# Mutating a nanobody against a PqqD family protein

The surface this nanobody covers, on a PqqD family protein from Mycobacteriaceae, is made of strands and loops with a little helix. It mixes hydrophobic side chains with several acidic ones.

Target: MASMLGSQVVHETIDGETVLINLATGSYYSLEGTAADLWSRLLAGEATADTAATLAAEHNGDAAAIEGTIAAFHQHLFEHGLIIAAPVPMPVSDSADLGTFQAPELHVYTDLREHLLADPVHDVDRETGWPAVAPER

Starting nanobody: EVKLVESGGGLVQPGGSLRLSCAASGSSGRFILMGWYRQTPGKQRDLVADIFMGGVTKYGDSVKGRFTISRDNTKNTVYLQMNSLKPEDTAVYYCYGMMIRLPIYWGQGTQVTVSS

The predicted pose of the binder on its target:
Amino acid sequence: MASMLGSQVVHETIDGETVLINLATGSYYSLEGTAADLWSRLLAGEATADTAATLAAEHNGDAAAIEGTIAAFHQHLFEHGLIIAAPVPMPVSDSADLGTFQAPELHVYTDLREHLLADPVHDVDRETGWPAVAPER
Amino acid sequence: EVKLVESGGGLVQPGGSLRLSCAASGSSGRFILMGWYRQTPGKQRDLVADIFMGGVTKYGDSVKGRFTISRDNTKNTVYLQMNSLKPEDTAVYYCYGMMIRLPIYWGQGTQVTVSS
């Protein structure tokens, strides 16, 4: 299995939350619950169909519907450069029965992009507050 | 309440070494990015070094090869080992850290003075 990660992506899972940073784009991301689970299975090399079958049994849902939802999630990861291979396109039905399976979310944050992409050393204080005096607390 | 507390600053001769520490308290989460900035009076602030989750580091050009940033995730602490210090390294050094969905946290700063 070829490496799935984008070349400048760092990630870590802490207490069930996976945080990713794409150092090339300056965006960072959070995955929780379903999304964190799917991320770990993807990195372990689990085939999407196998993941879907397992989750369908666990959640009493339709396996094809869950597989499509996983593929859509993988497409979001790919669009953000977090993985290097586009998933196989699969339709996602609006009426799909997912049982108790909750659709994964990729939370995207760009509020530090300018800091993360700024030229080293020379442009870090163009933003208000670098280094801002921290409030007294 | 999250607080960052720097220590290890002081006066040192050119060519000397110092080790700065920055300990975070008041948080059950982890910082996805910690690092150091420095400011010389009357000048722009410089990024000194960053360390990201997973151990990836970045350094400002003026300190590369002389400074080493590291972290101890079990203590929620970041360190800056500063070797071959020069008078140009004289500044207030600020620790900073970022947690997801929260503003950047800054320490109060620690003075480093490199002088004969």

Numbering runs sequentially along each chain, without an antibody scheme. All structures here are computed, and each mutation's effect is inferred from the modelled interface rather than measured. Mutations are always in the nanobody, and each design is built on and compared with the current lead, initially the starting sequence.

## Design 1: F52->L

F52 in CDR2 rests against target L23 and L116. Leucine leaves predicted binding about the same, so the lead stands. In a shifted pose, L52 keeps L116 and trades L23 for I21, plausibly an even hydrophobic exchange.

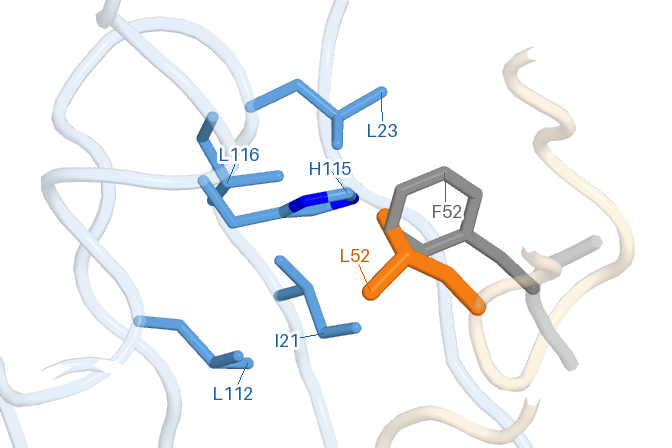
F52->L near target I21, L23 and L116, with the old side chain gray, the new one orange and target residues blue. These views use one predicted model apiece and draw its polar contacts as dashes; the discussion ignores those that don't recur across predictions.

## Design 2: I100->Y

I100 in CDR3 lies against target V19, Y28, S30 and Y109. The mutation is predicted to impair binding and is dropped. No reliable pose emerges; tyrosine may be too bulky or polar for this spot.

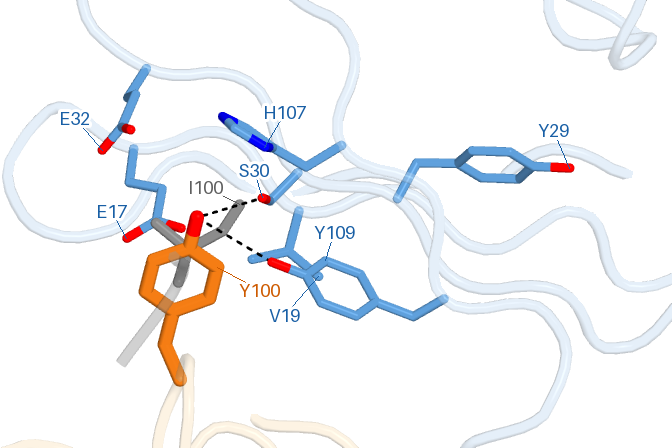
I100->Y near target V19, S30 and Y109.

## Design 3: M53->L

M53 in CDR2 spans target V10, H11, E12, V19, L20 and I21. Predicted binding is essentially unchanged, and methionine stays. L53 retains only E12, but the nanobody shifts and its R45, Y94 and Y96 find new contacts, which may compensate.

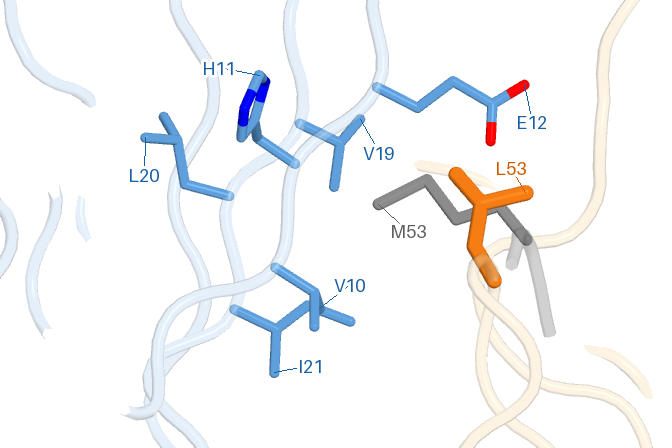
M53->L near target V10, E12, V19 and I21.

## Design 4: R101->I

R101 in CDR3 forms salt bridges with target E17 and E32, hydrogen-bonds to S30 and Y109, and leans on Y109. Isoleucine is predicted to impair binding and is not kept. The placement becomes uncertain, probably because a hydrocarbon side chain offers neither charge nor hydrogen bonds.

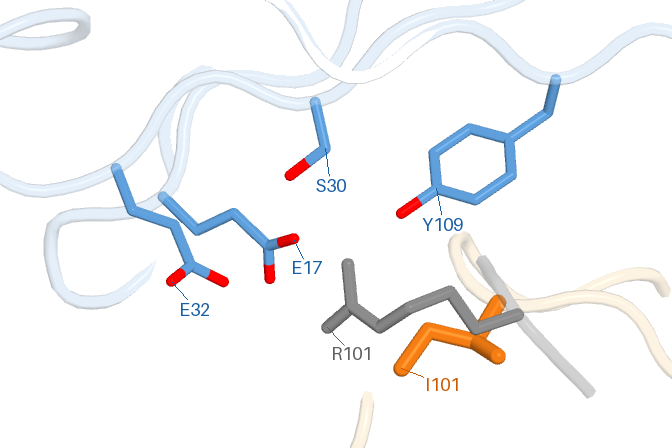
R101->I on the earlier pose, near target E17, S30, E32 and Y109.

## Design 5: R101->V

Valine now replaces the arginine that pairs with target E17 and E32. This too is predicted to impair binding, so R101 remains. Again there is no dependable pose, suggesting that the acidic patch needs a polar, positive partner.

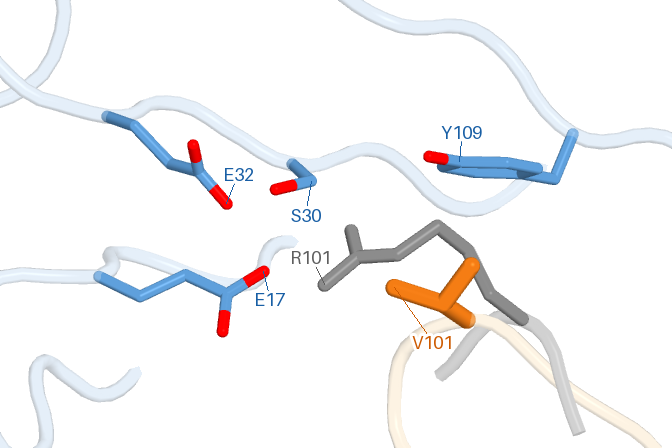
R101->V on the earlier pose, near target E17, S30, E32 and Y109.

## Design 6: I32->D

I32 in CDR1 touches target V19 and Y28. Aspartate is predicted to impair binding, and the lead is unchanged. The model gives no trustworthy arrangement; in this sequence, losing the hydrophobic contact may go uncompensated.

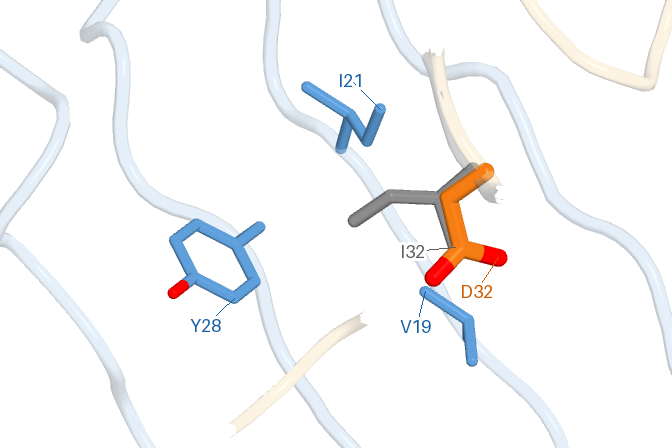
I32->D on the earlier pose, near target V19, I21 and Y28.

## Design 7: M53->I

This returns to the methionine covering target V10 to E12 and V19 to I21. Isoleucine is predicted to improve binding, making this the current lead. The pose adjusts, and I53 keeps all those partners except L20, while nanobody I100 loses target Y109. The contacts don't explain the gain, though a stiffer, beta-branched side chain may suit these strands.

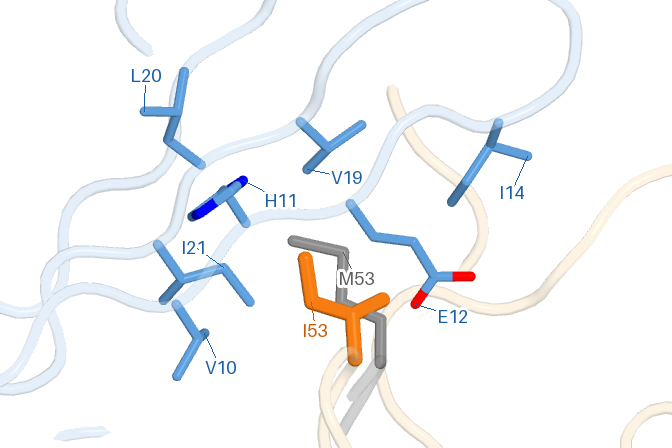
M53->I near target V10, H11, E12, V19 and I21.

## Design 8: G29->Y, F52->D, K58->I, L102->F

F52 sits on target L23 and L116, and K58 in CDR2 grazes L23. G29 in CDR1 and L102 in CDR3 have no consistent partner. Together the mutations are predicted to impair binding severely, and all are discarded. No credible pose remains. A charge facing leucines at position 52 is a reasonable suspect, but its effect is not isolated.

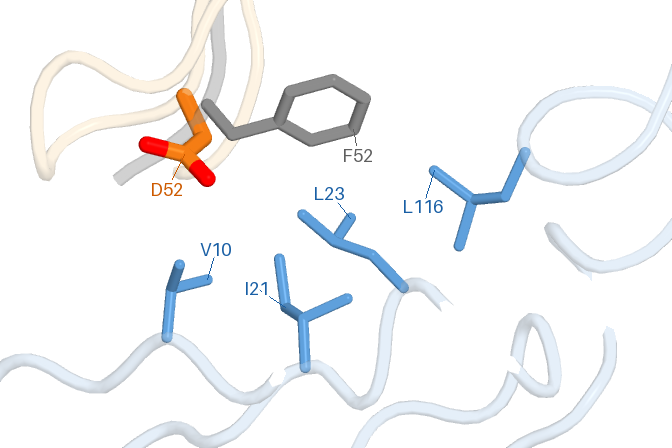
F52->D on the earlier pose, near target I21, L23 and L116.

## Design 9: I32->V

Valine shortens the side chain touching target V19 and Y28. It is predicted to impair binding, so isoleucine stays. V32 meets target I21 instead, and the pose moves: nanobody I53 loses V10 and H11, and R101 loses its salt bridge to E17. Those knock-on losses may be the cost.

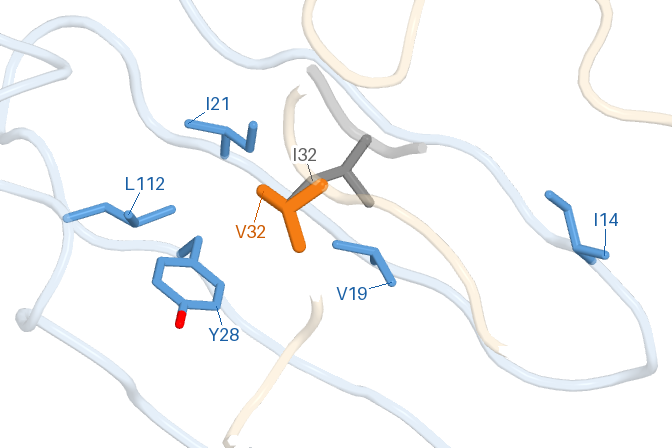
I32->V near target V19, I21 and Y28.

## Design 10: G29->S, I53->F, M99->A, I104->T

Of these, only I53 has steady contacts in the current lead, with target V10 to E12, V19 and I21. The set is predicted to impair binding and is left behind. The pose is unresolved; phenylalanine might crowd the strands, but the other mutations could contribute.

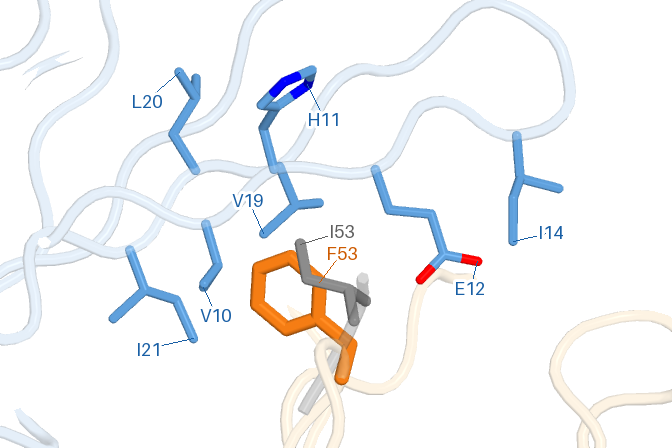
I53->F near target V10, E12, V19 and I21.

## Design 11: L33->M, G55->D, M98->H, M99->A

L33 in CDR1 touches target H115, and M98 in CDR3 touches Y28 and L112. G55 in CDR2 and M99 in CDR3 make no lasting contact. The combination is predicted to improve binding and becomes the current lead.

In the shifted pose, H98 keeps methionine's partners and adds a hydrogen bond to target Y28. M33 moves to target L112 and R113, A99 brushes Y28, and D55 has no steady partner. Nanobody D50 gains a salt bridge to target R113. The new polar contacts may help, but no single mutation can take the credit.

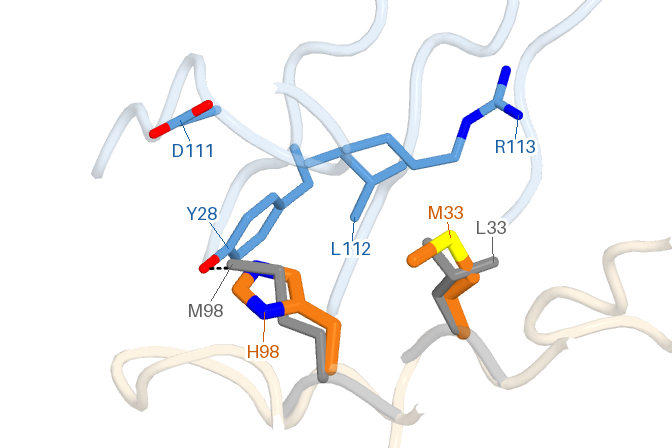
M98->H and L33->M near target Y28, L112 and R113, with the old nanobody laid onto the new pose.

## Design 12: I32->D

I32 now contacts target L112 as well as V19 and Y28. In this background aspartate is predicted to improve binding, and it joins the current lead. D32 keeps only V19, and nanobody D50 loses its salt bridge, but M33 settles against target I21, Y28 and L116.

Aspartate may let the neighboring methionine take over the hydrophobic packing. Design 6 had leucine at 33, which could explain its opposite outcome, although other positions differ too.

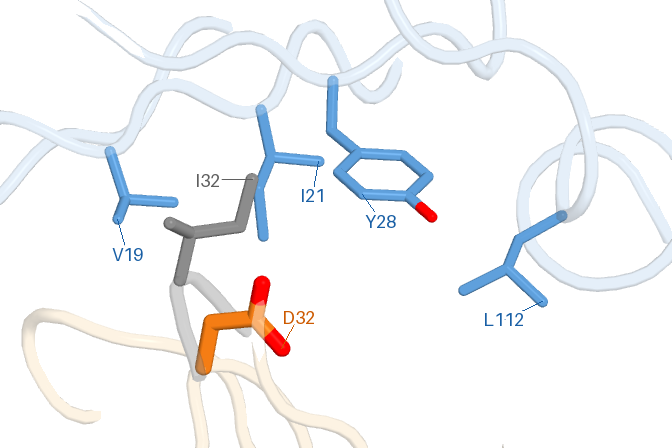
I32->D near target V19, I21, Y28 and L112.

## Design 13: F52->L

F52 now reaches target I21, L23 and L116. This time leucine is predicted to impair binding and is rejected. L52 loses L23, and nanobody M33 loses I21 and Y28. Unlike in design 1, I21 is already covered, so the smaller side chain seems to gain nothing in exchange.

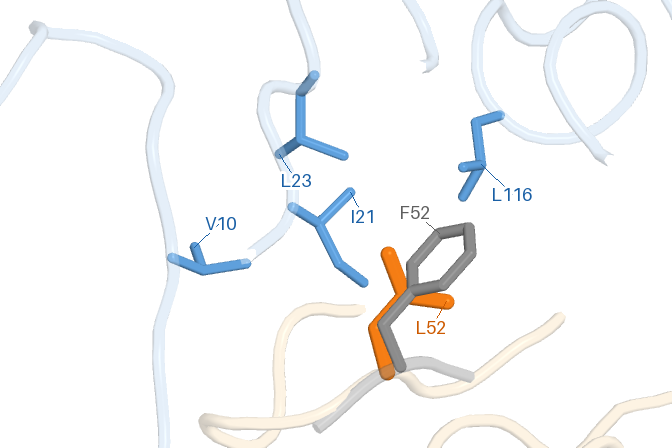
F52->L near target I21, L23 and L116.

## Design 14: D32->V

D32 touches only target V19. Predicted binding is impaired with valine, so aspartate stays. V32 takes up target Y28, while nanobody M33 loses I21, Y28 and L116. This fits the idea that position 32 matters through how its neighbors sit.

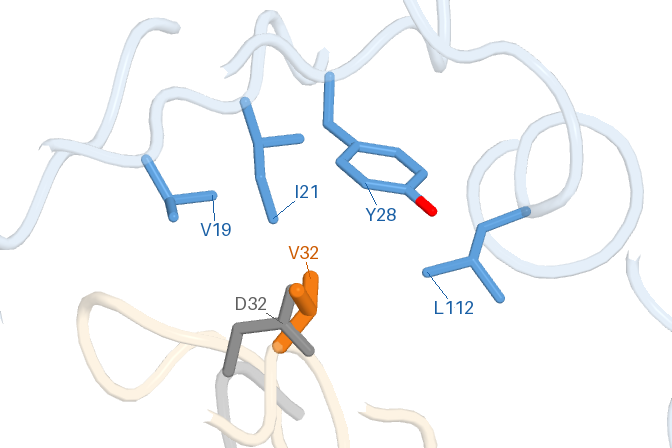
D32->V near target V19, I21 and Y28.

## Design 15: F52->Y, I53->A, Y59->W, I104->P

F52 and I53 cover the target patch around V10, V19, I21 and L23. Y59 in CDR2 skims target P120, and I104 in CDR3 meets L112, W130 and P131. These mutations are predicted to impair binding greatly, and none is kept. No convincing pose survives. Alanine removes packing and proline could distort CDR3, but the effects cannot be separated.

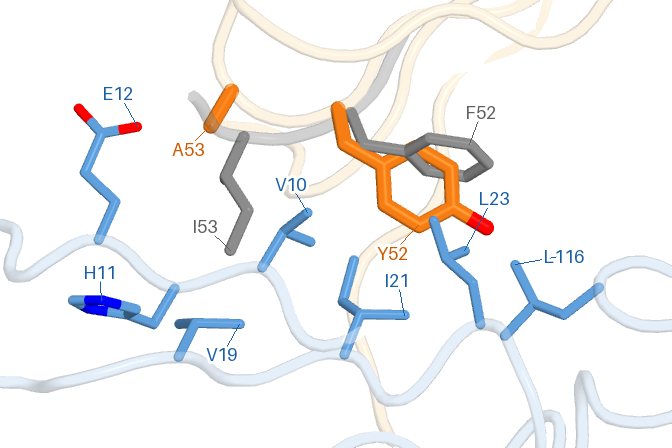
F52->Y and I53->A on the earlier pose, near target V10, V19, I21 and L23.

## What the predictions favor

The best overall is design 12, carrying I32->D, L33->M, M53->I, G55->D, M98->H and M99->A. It is predicted to bind far better than the start, with moderate confidence in the modelled interface.

Final nanobody: EVKLVESGGGLVQPGGSLRLSCAASGSSGRFDMMGWYRQTPGKQRDLVADIFIGDVTKYGDSVKGRFTISRDNTKNTVYLQMNSLKPEDTAVYYCYGHAIRLPIYWGQGTQVTVSS

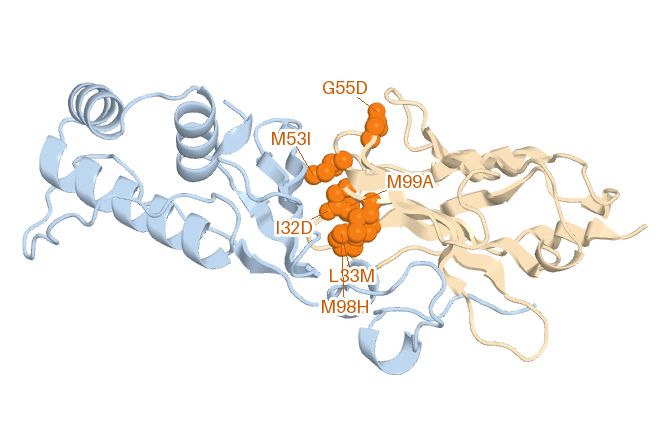
The final complex, with the target pale blue, the nanobody pale orange and mutated side chains as orange spheres.

The predictions favor hydrophobic cover for the target's strands and nearby leucines: nanobody I53 over V10, V19 and I21, F52 over I21, L23 and L116, and I100 over V19, Y28 and Y109. The target's E17 and E32 suit arginine at 101. Nanobody M33 supplies flexible packing and H98 a hydrogen bond to target Y28, though neither was tested alone. Nanobody Y37, D50 and Y96 hydrogen-bond to target H115, and I104 and W106 rest on W130.

The predictions argue against aliphatic replacements for R101, tyrosine at 100, valine at 32 and, in the final setting, leucine at 52. Aspartate at 32 is favored only in the later background that includes M33, so choose it together with its neighbors.